Minibinder designs against an archaeal Roadblock/LAMTOR2 domain-containing protein

Target sequence: MRGEIVSEIASVEGVLWSAITSNEGFVEEVRGAPAKFLESTASLLPTMIESVGPILSNVNLGEQNMVTIIGENGSIAISRINLQYSLVTQMDEGANLGLIRRFMSESVDRLRPIMN

Starting binder: MPKVPVTIRPVESDDPDQPGPYAELDVDVDPSGKDPPIRVIIDGVPELTPEKRADLREAADIAAPYLRELRAIMRGE

Structure prediction before any mutation:
């Protein structure tokens, strides 16, 4: 179930990989071609989320937080599933960011009731 | 925590692919001038009050070393 949801995101054109990551830096599900980026990203993002998360909660009035980091070689989008898990998607510079963000938003809604 | 230059803009958007309101940050994680700021979009910020600006300012300072490292990872460094 979780793997199929992540696989749908990873199948979108321009997506390099998508994954469910934990606050402790573990990758619970991954699809696509993450190569070495996944391990480095997985260890980095939980610390960043823990450090800035409470602050971002003060500014967010919606049910779902999505943060998109736009770089020269593509983008990374991060969406909270719950307090323990996040959905992370890396895409190349040619990707349709709007479509991928919609897929991620829908996927988080599907994941939230089945994740602890 | 060292401060980094940051620009924080509220964005109103009717684009269904990136609907507003959201906050757009340009975080200059390496002010030595070699690289441009890193752009961060934070969804769901309907009103950018002075309090929320201060919070985003603080978040940018905290996140800057992580954003710098993330950019290095995305570049394959």
């Amino acid at each position: 179930m979780r793997g199929e949801i992540v696989s749908e995101i990873a199948s979108v054109e321009g997506v390099l990989w998508s994954a469910i990551t934990s606050n402790e830096g573990f990758v619970e599900e991954v699809r696509g071609a993450p190569a070495k980026f996944l391990e480095s990203t997985a260890s980095l993002l939980p610390t960043m989320i823990e450090s800035v998360g409470p602050i971002l909660s003060n500014v967010n009035l919606g049910e779902q937080n999505m943060v998109t980091i736009i770089g020269e070689n593509g983008s990374i989008a991060i969406s909270r599933i719950n307090l323990q898990y996040s959905l992370v998607t890396q895409m190349d510079e040619g990707a349709n960011l709007g479509l991928i963000r919609r897929f991620m938003s829908e996927s988080v809604d599907r994941l939230r009731p089945i994740m602890n | 925590m060292p401060k980094v230059p940051v620009t924080i803009r509220p964005v109103e958007s009717d684009d269904p692919d990136q609907p507003g309101p959201y906050a757009e940050l340009d975080v200059d994680v390496d002010p030595s001038g070699k690289d441009p700021p890193i752009r961060v979009i934070i969804d769901g910020v309907p009103e950018l009050t002075p309090e929320k600006r201060a919070d985003l300012r603080e978040a940018a300072d905290i996140a800057a070393p992580y954003l710098r490292e993330l950019r290095a990872i995305m570049r394959g460094e």

All structures here are computer models, and the binding effects were predicted from their interfaces rather than measured.

Design 1. The swap Q18F improved predicted binding. In a binder loop, Q18 had hydrogen-bonded to the target's R101, whereas phenylalanine lay against both R101 and L97. Arginine has a long hydrocarbon stem, and covering it and the nearby leucine was probably worth more than an exposed hydrogen bond. This design became the incumbent.

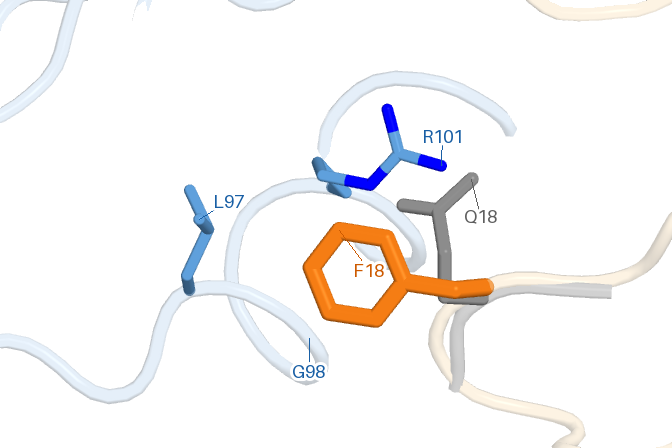
Q18F beside the target's L97, G98 and R101, with the old side chain gray, the new one orange and target residues blue. Dashes in these pictures mark polar contacts in a single prediction; the text follows the consensus of the predictions, so the two can differ.

Design 2. With R75S, late in the binder's helix, predicted binding was unchanged. A salt bridge to the target's E72 gave way to a hydrogen bond to N73, and binder P36 came to rest against E72. The bridge thus appeared replaceable, though the incumbent kept R75.

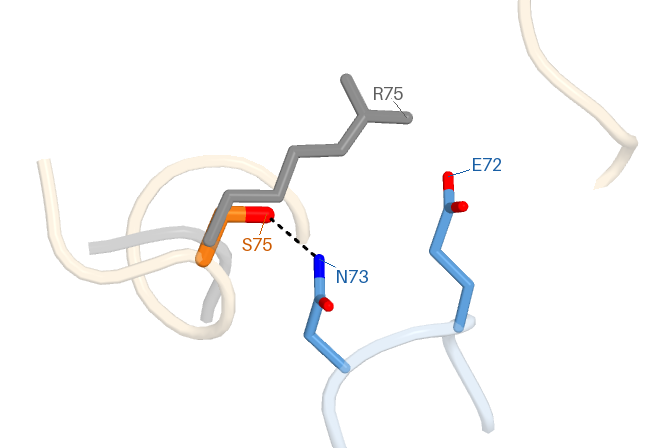
R75S with the target's E72 and N73.

Design 3. Together, V45A and A59K reduced predicted binding and were dropped. The binder's loop residue V45 had leaned on the target's V59 and N60, while alanine only grazed L61. In the binder's helix, A59 had sat lightly against target V52, I55 and L56, but lysine met N58 instead. Binder G44 also lost its backbone hydrogen bond to target L61. Either the shorter loop residue or a long, charged one at a hydrophobic site could have been responsible.

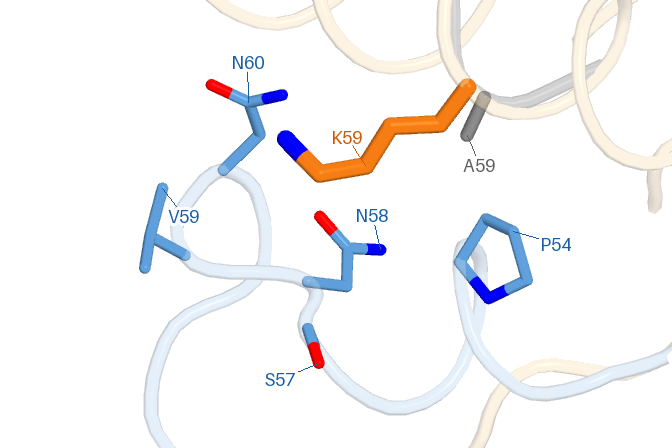
A59K near the target's N58, V59 and N60, with the old binder laid onto the new pose.

Design 4. Y66G was predicted to impair binding and was not kept. From the binder's helix, tyrosine had covered the target's helical L44, T47 and M48. Glycine only brushed T47 and S51, and the binder shifted, making new contacts near target G98 and R101 while losing contacts with L61. Glycine probably left the hydrophobic patch bare, and it also tends to destabilize helices.

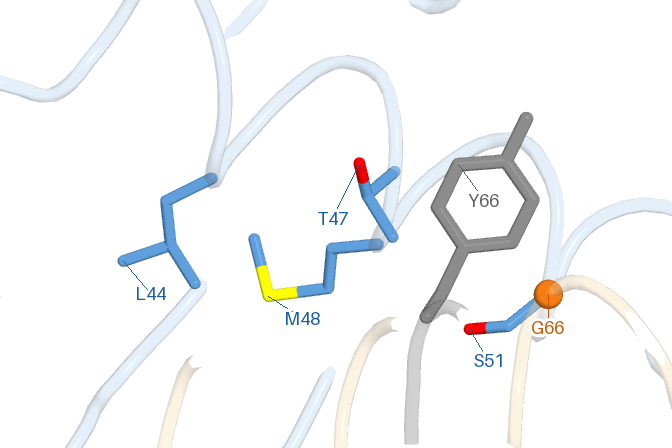
Y66G opposite the target's L44, T47, M48 and S51.

Design 5. Y66V with I73V left predicted binding about level, so the incumbent stood. Binder V66 still reached the target's L44 and M48, though not T47. Farther along the helix, V73 touched target F37 and S40 where isoleucine had touched S40 and T41. A ring at binder position 66 therefore seemed optional, provided some hydrophobic cover remained.

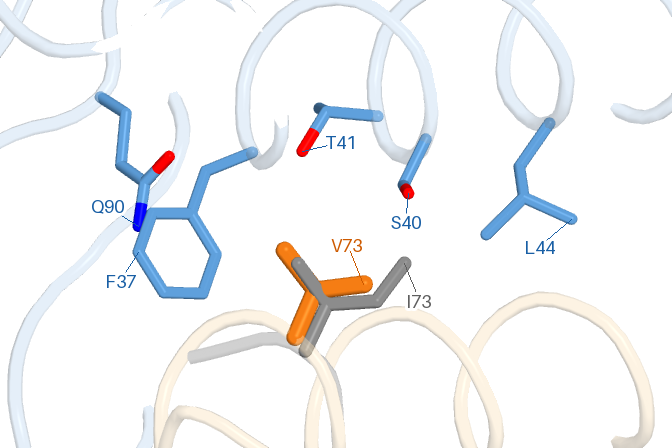
I73V near the target's F37, S40, T41 and L44.

Design 6. M74I made no appreciable difference to predicted binding and was set aside. Like methionine, this helix residue lay against the target's G74, S75 and I76. It also reached G71 and N73, while binder I73 lost touch with target S40. The wider hydrophobic contact brought no evident benefit.

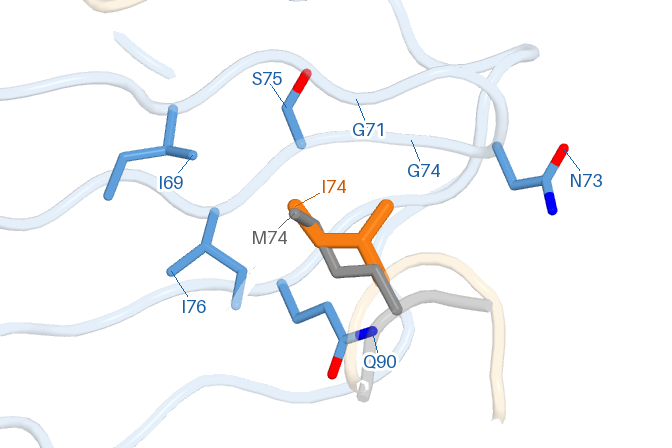
M74I beside the target's G71, N73, G74, S75 and I76.

Design 7. Predicted binding fell with D55E and L67S, both in the binder's helix, and neither was retained. D55 had rested on the target's I55 and V59, whereas the longer glutamate hydrogen-bonded to N58. L67 had met I69 on the target's strand, and serine made no lasting contact. Both swaps gave up contact with hydrophobic residues, a plausible cause that could not be assigned to either alone.

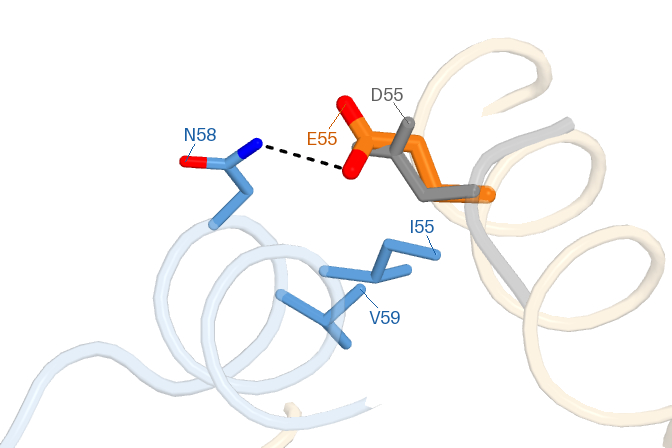
D55E with the target's I55, N58 and V59.

Design 8. After Y66F, predicted binding was unchanged, and the incumbent stayed. Phenylalanine covered the same target residues as tyrosine, L44, T47 and M48, suggesting that the hydroxyl contributed little.

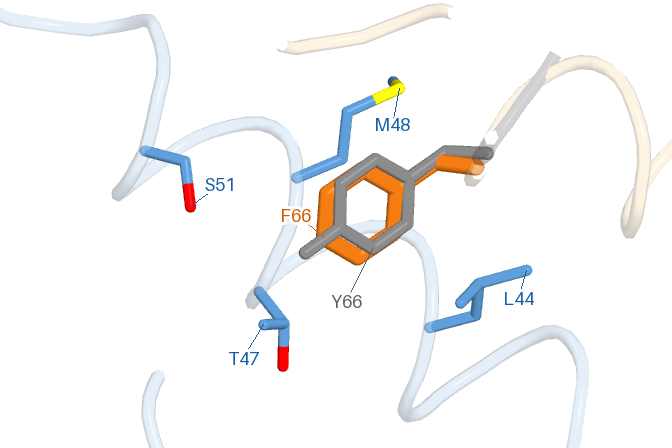
Y66F facing the target's L44, T47, M48 and S51.

Design 9. Combining F18I and I73T had little effect on predicted binding, and neither was adopted. Binder I18 kept the contact with target L97 but not R101, and T73 touched target F37 in place of S40 and T41. A nonaromatic hydrophobe apparently sufficed at position 18 here, and position 73 tolerated a smaller, more polar residue.

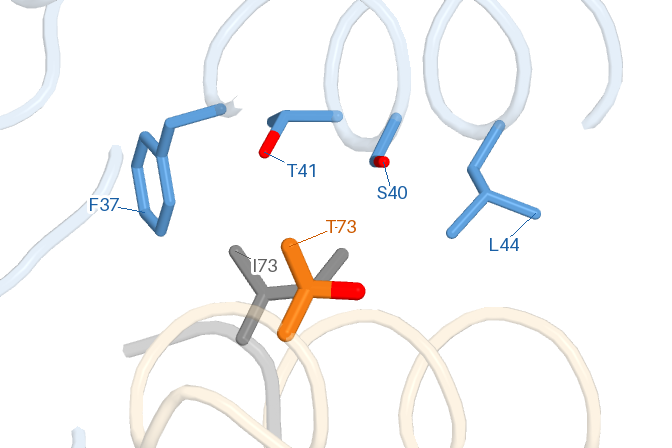
I73T near the target's F37, S40, T41 and L44.

Design 10. The helix swaps L56I and M74Q were predicted to improve binding. Binder I56 met the target's V59 just as leucine had, and binder A59 gained contact with target L56. Q74 left methionine's place against target G74, S75 and I76 and only skimmed the G71 to G74 turn and Q90. A neutral amide may suit that polar edge, but the contacts did not reveal which swap helped. Both entered the incumbent.

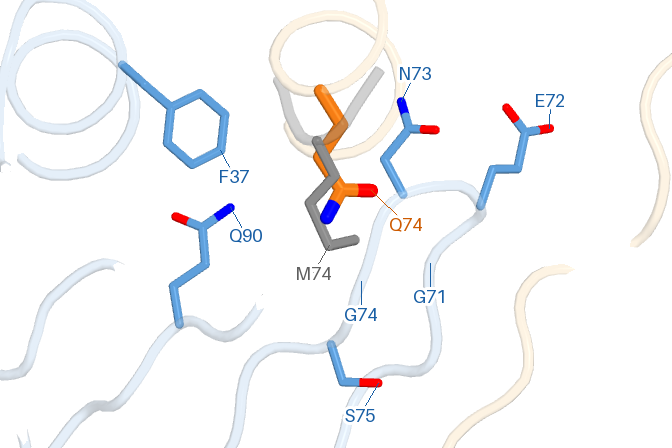
M74Q near the target's G71, E72, N73, G74 and Q90.

Design 11. I41L with E69I sharply reduced predicted binding and was discarded. In the binder strand that pairs with the target's sheet, L41 kept the backbone hydrogen bond to target T68 and lay against T68 and I70. In the helix, I69 touched target L44 as glutamate had. Elsewhere, binder D55 and E58 lost contact with target I55, and D43 lost a hydrogen bond to N60. Leucine favors strands less than isoleucine does, but the local contacts did not explain so large a drop.

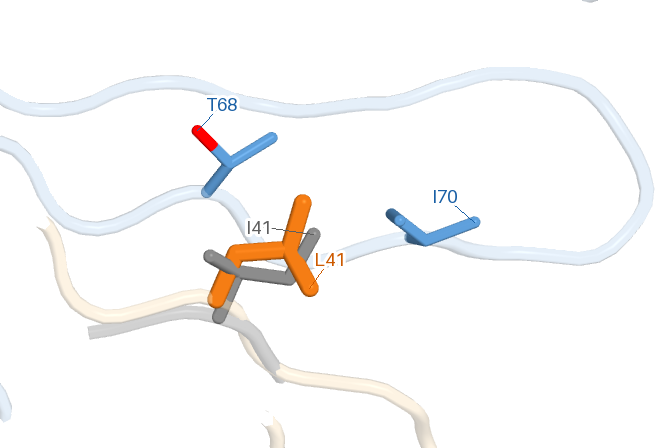
I41L beside the target's T68 and I70.

Design 12. Predicted binding improved with D17Y and Y22Q. In the binder's loop, D17 had touched the target's G98, whereas tyrosine spread over N96, G98, L99 and R102. Neighboring F18 left target L97 and gained M66, R102 and S105. On a binder strand, Y22 had made no stable contact, and glutamine only grazed target R101. Broader aromatic cover of this target helix was the likeliest explanation, although Y22Q may have helped the loop settle. The incumbent took both swaps.

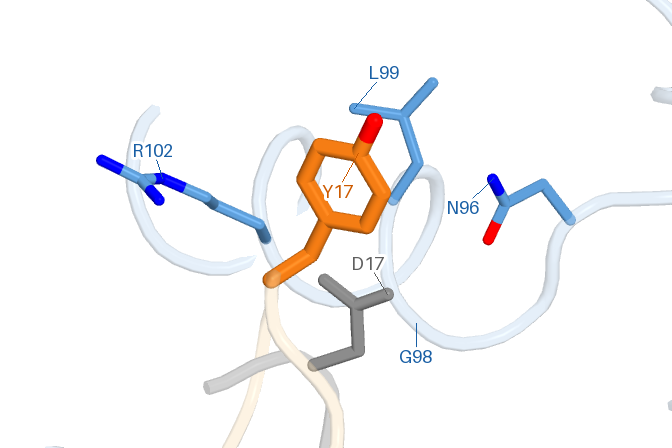
D17Y with the target's N96, G98, L99 and R102.

Design 13. F18W plus E58I left predicted binding essentially where it was, and the incumbent remained. Tryptophan met the same target residues as phenylalanine: M66, G98, R101, R102 and S105. In the binder's helix, I58 made only slight contact with target I55, on which glutamate had rested. The larger ring apparently found nothing more to cover.

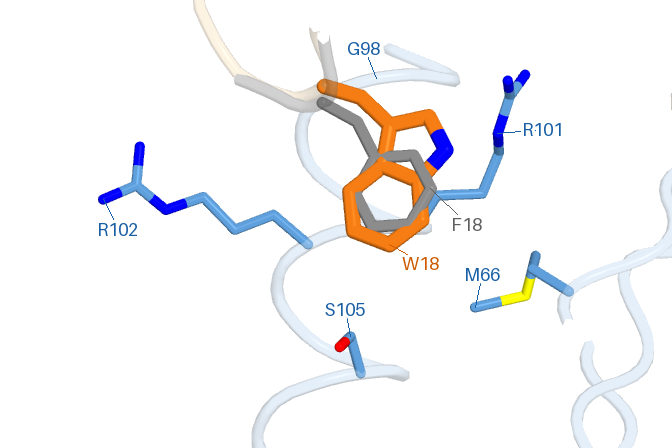
F18W among the target's M66, G98, R101, R102 and S105.

Design 14. V45Y and Q74K were predicted to impair binding severely and were rejected. At binder position 45, contact moved from the target's N60 to V59. Q74 had made a hydrogen bond involving backbone with target N73, while lysine lay against I76. Binder Y17 also lost its hold on target N96, G98 and L99. A charge beside a hydrophobic residue, or a bulky loop residue disturbing the fit, could have caused the drop.

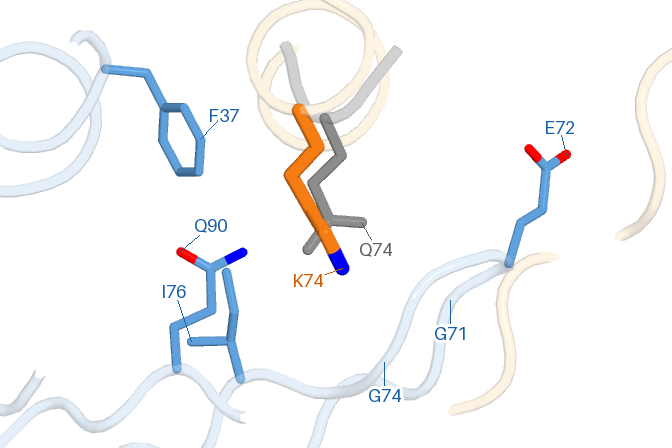
Q74K near the target's G71, E72, G74 and I76.

Design 15. With I41G and D43I in the binder's pairing strand, predicted binding was greatly reduced, and the incumbent held. G41 kept the backbone bond to the target's T68 but lost isoleucine's contact with I70. I43 still touched target M66 and R101, without aspartate's salt bridge to R101 or its backbone pairing with M66. Those losses, along with glycine's flexibility, probably weakened the shared sheet.

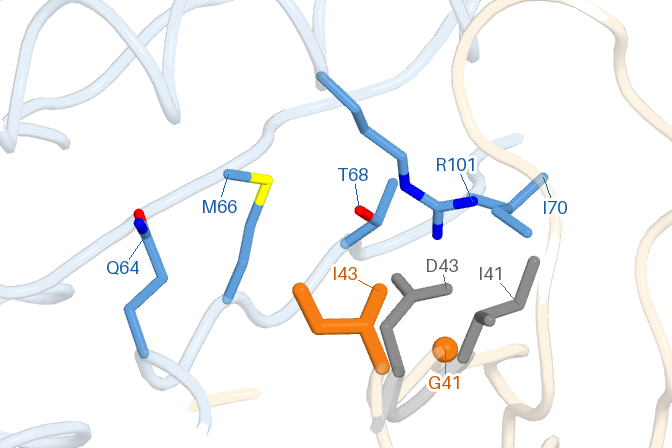
I41G and D43I alongside the target's M66, T68, I70 and R101.

Design 16. A63Y, in the binder's helix, lowered predicted binding and was not carried forward. Alanine had only just reached the target's V52, and tyrosine pressed against M48 and V52. However, binder F18 lost target M66, and binder I42 lost N60 and V67. The ring may have been too large for the space, disturbing the fit elsewhere.

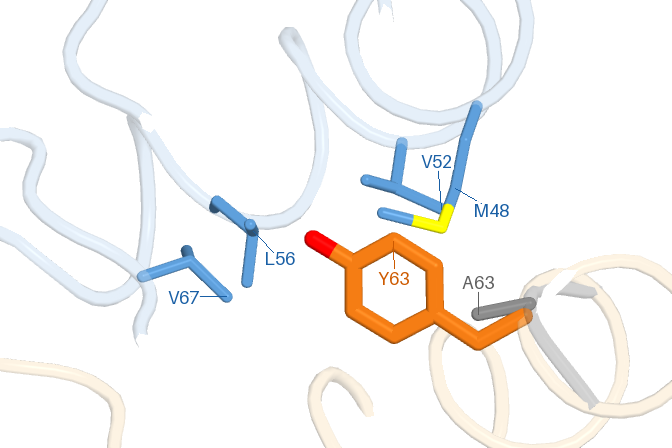
A63Y near the target's M48, V52, L56 and V67.

Design 17. Y66I with Q74R caused a large fall in predicted binding, leaving the incumbent in place. Binder I66 kept tyrosine's contacts with the target's T47 and M48. R74 hydrogen-bonded to the backbone of target G74, replacing glutamine's bond with N73, and the binder's loop lost contact with target R102 and M66. Since valine had been tolerated at position 66 and lysine at 74 had accompanied a similar fall, suspicion rested on the long, positive side chain, though it was never tested alone.

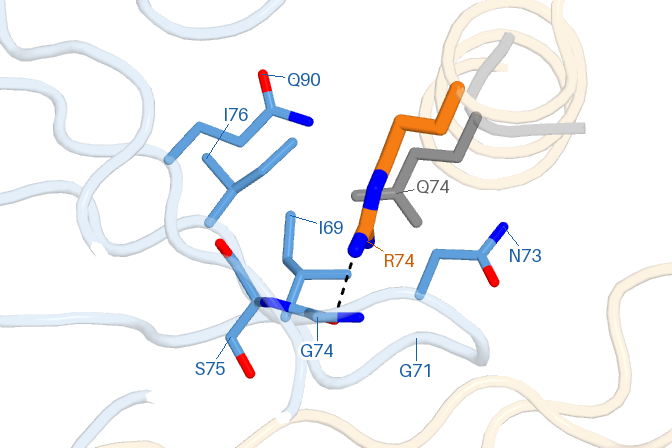
Q74R beside the target's G71, N73, G74 and I76.

Design 18. D15Y was predicted to impair binding and was left out. In the binder's loop, aspartate had lightly touched the target's G98, and tyrosine found no steady partner. Contacts grew around target V59 and L61 but were lost at N60, M66 and V67. The cause was unclear, although aspartate may have helped shape the loop.

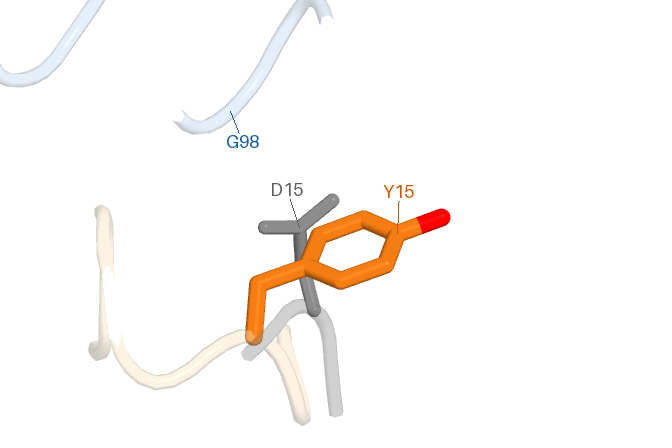
D15Y near the target's G98.

Design 19. Pairing Y17D with Y66F reduced predicted binding, so the incumbent was retained. Binder D17 formed a salt bridge with the target's R102 and touched G98 and L99, but lost tyrosine's contact with N96, while F18 lost target S105. Binder F66 covered target T47 and M48 and added L44. Because Y66F alone had been neutral earlier, the result suggested that a ring at position 17 was worth more than the salt bridge.

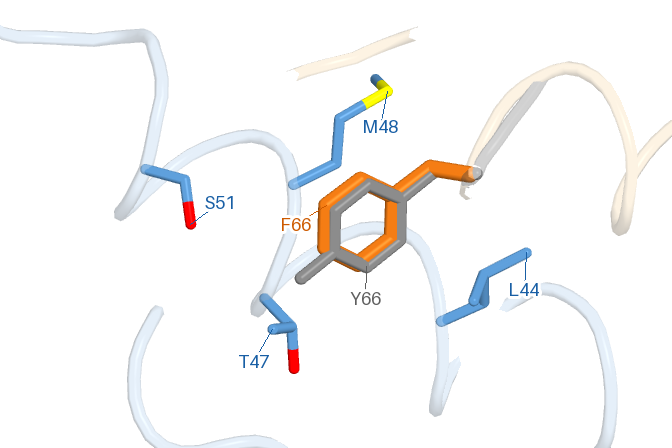
Y66F against the target's L44, T47, M48 and S51.

The best overall was design 12, which carried D17Y, Q18F, Y22Q, L56I and M74Q. Its predicted binding was greatly improved over the start, and its interface was modelled with confidence.

Final binder: MPKVPVTIRPVESDDPYFPGPQAELDVDVDPSGKDPPIRVIIDGVPELTPEKRADIREAADIAAPYLRELRAIQRGE

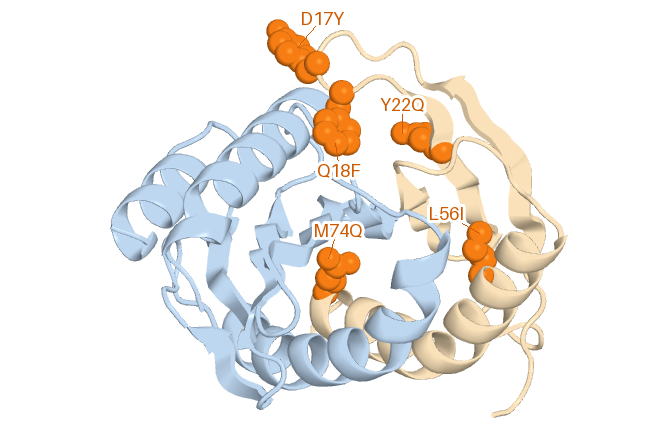
The whole final complex, with the target pale blue, the binder pale orange and side chains that differ from the start shown as orange spheres.

For this target, the predictions favor a binder strand whose positions 39, 41 and 43 pair with the target's I70, T68 and M66. Keep isoleucine at 41 and an aspartate at 43 to meet target R101, as both paired swaps involving this strand fared very badly. In the binder's loop, they favor aromatic cover of the target's N96 to S105 stretch, with tyrosine at 17 and phenylalanine at 18, where tryptophan offered no evident gain.

Along the binder's helix, they favor hydrophobic residues at 56, 62, 66, 67 and 70, facing the target's L44, M48, V52, V59 and I69, with small ones at 59 and 63. Position 66 accepted tyrosine, phenylalanine or valine, positions 73 and 75 were forgiving, and neutral residues suited 74. The models argue against glycine at 66, a large ring at 63 and tyrosine at 15. On the weaker evidence of paired swaps, also avoid lysine at 59, serine at 67, replacing V45, and lysine or arginine at 74.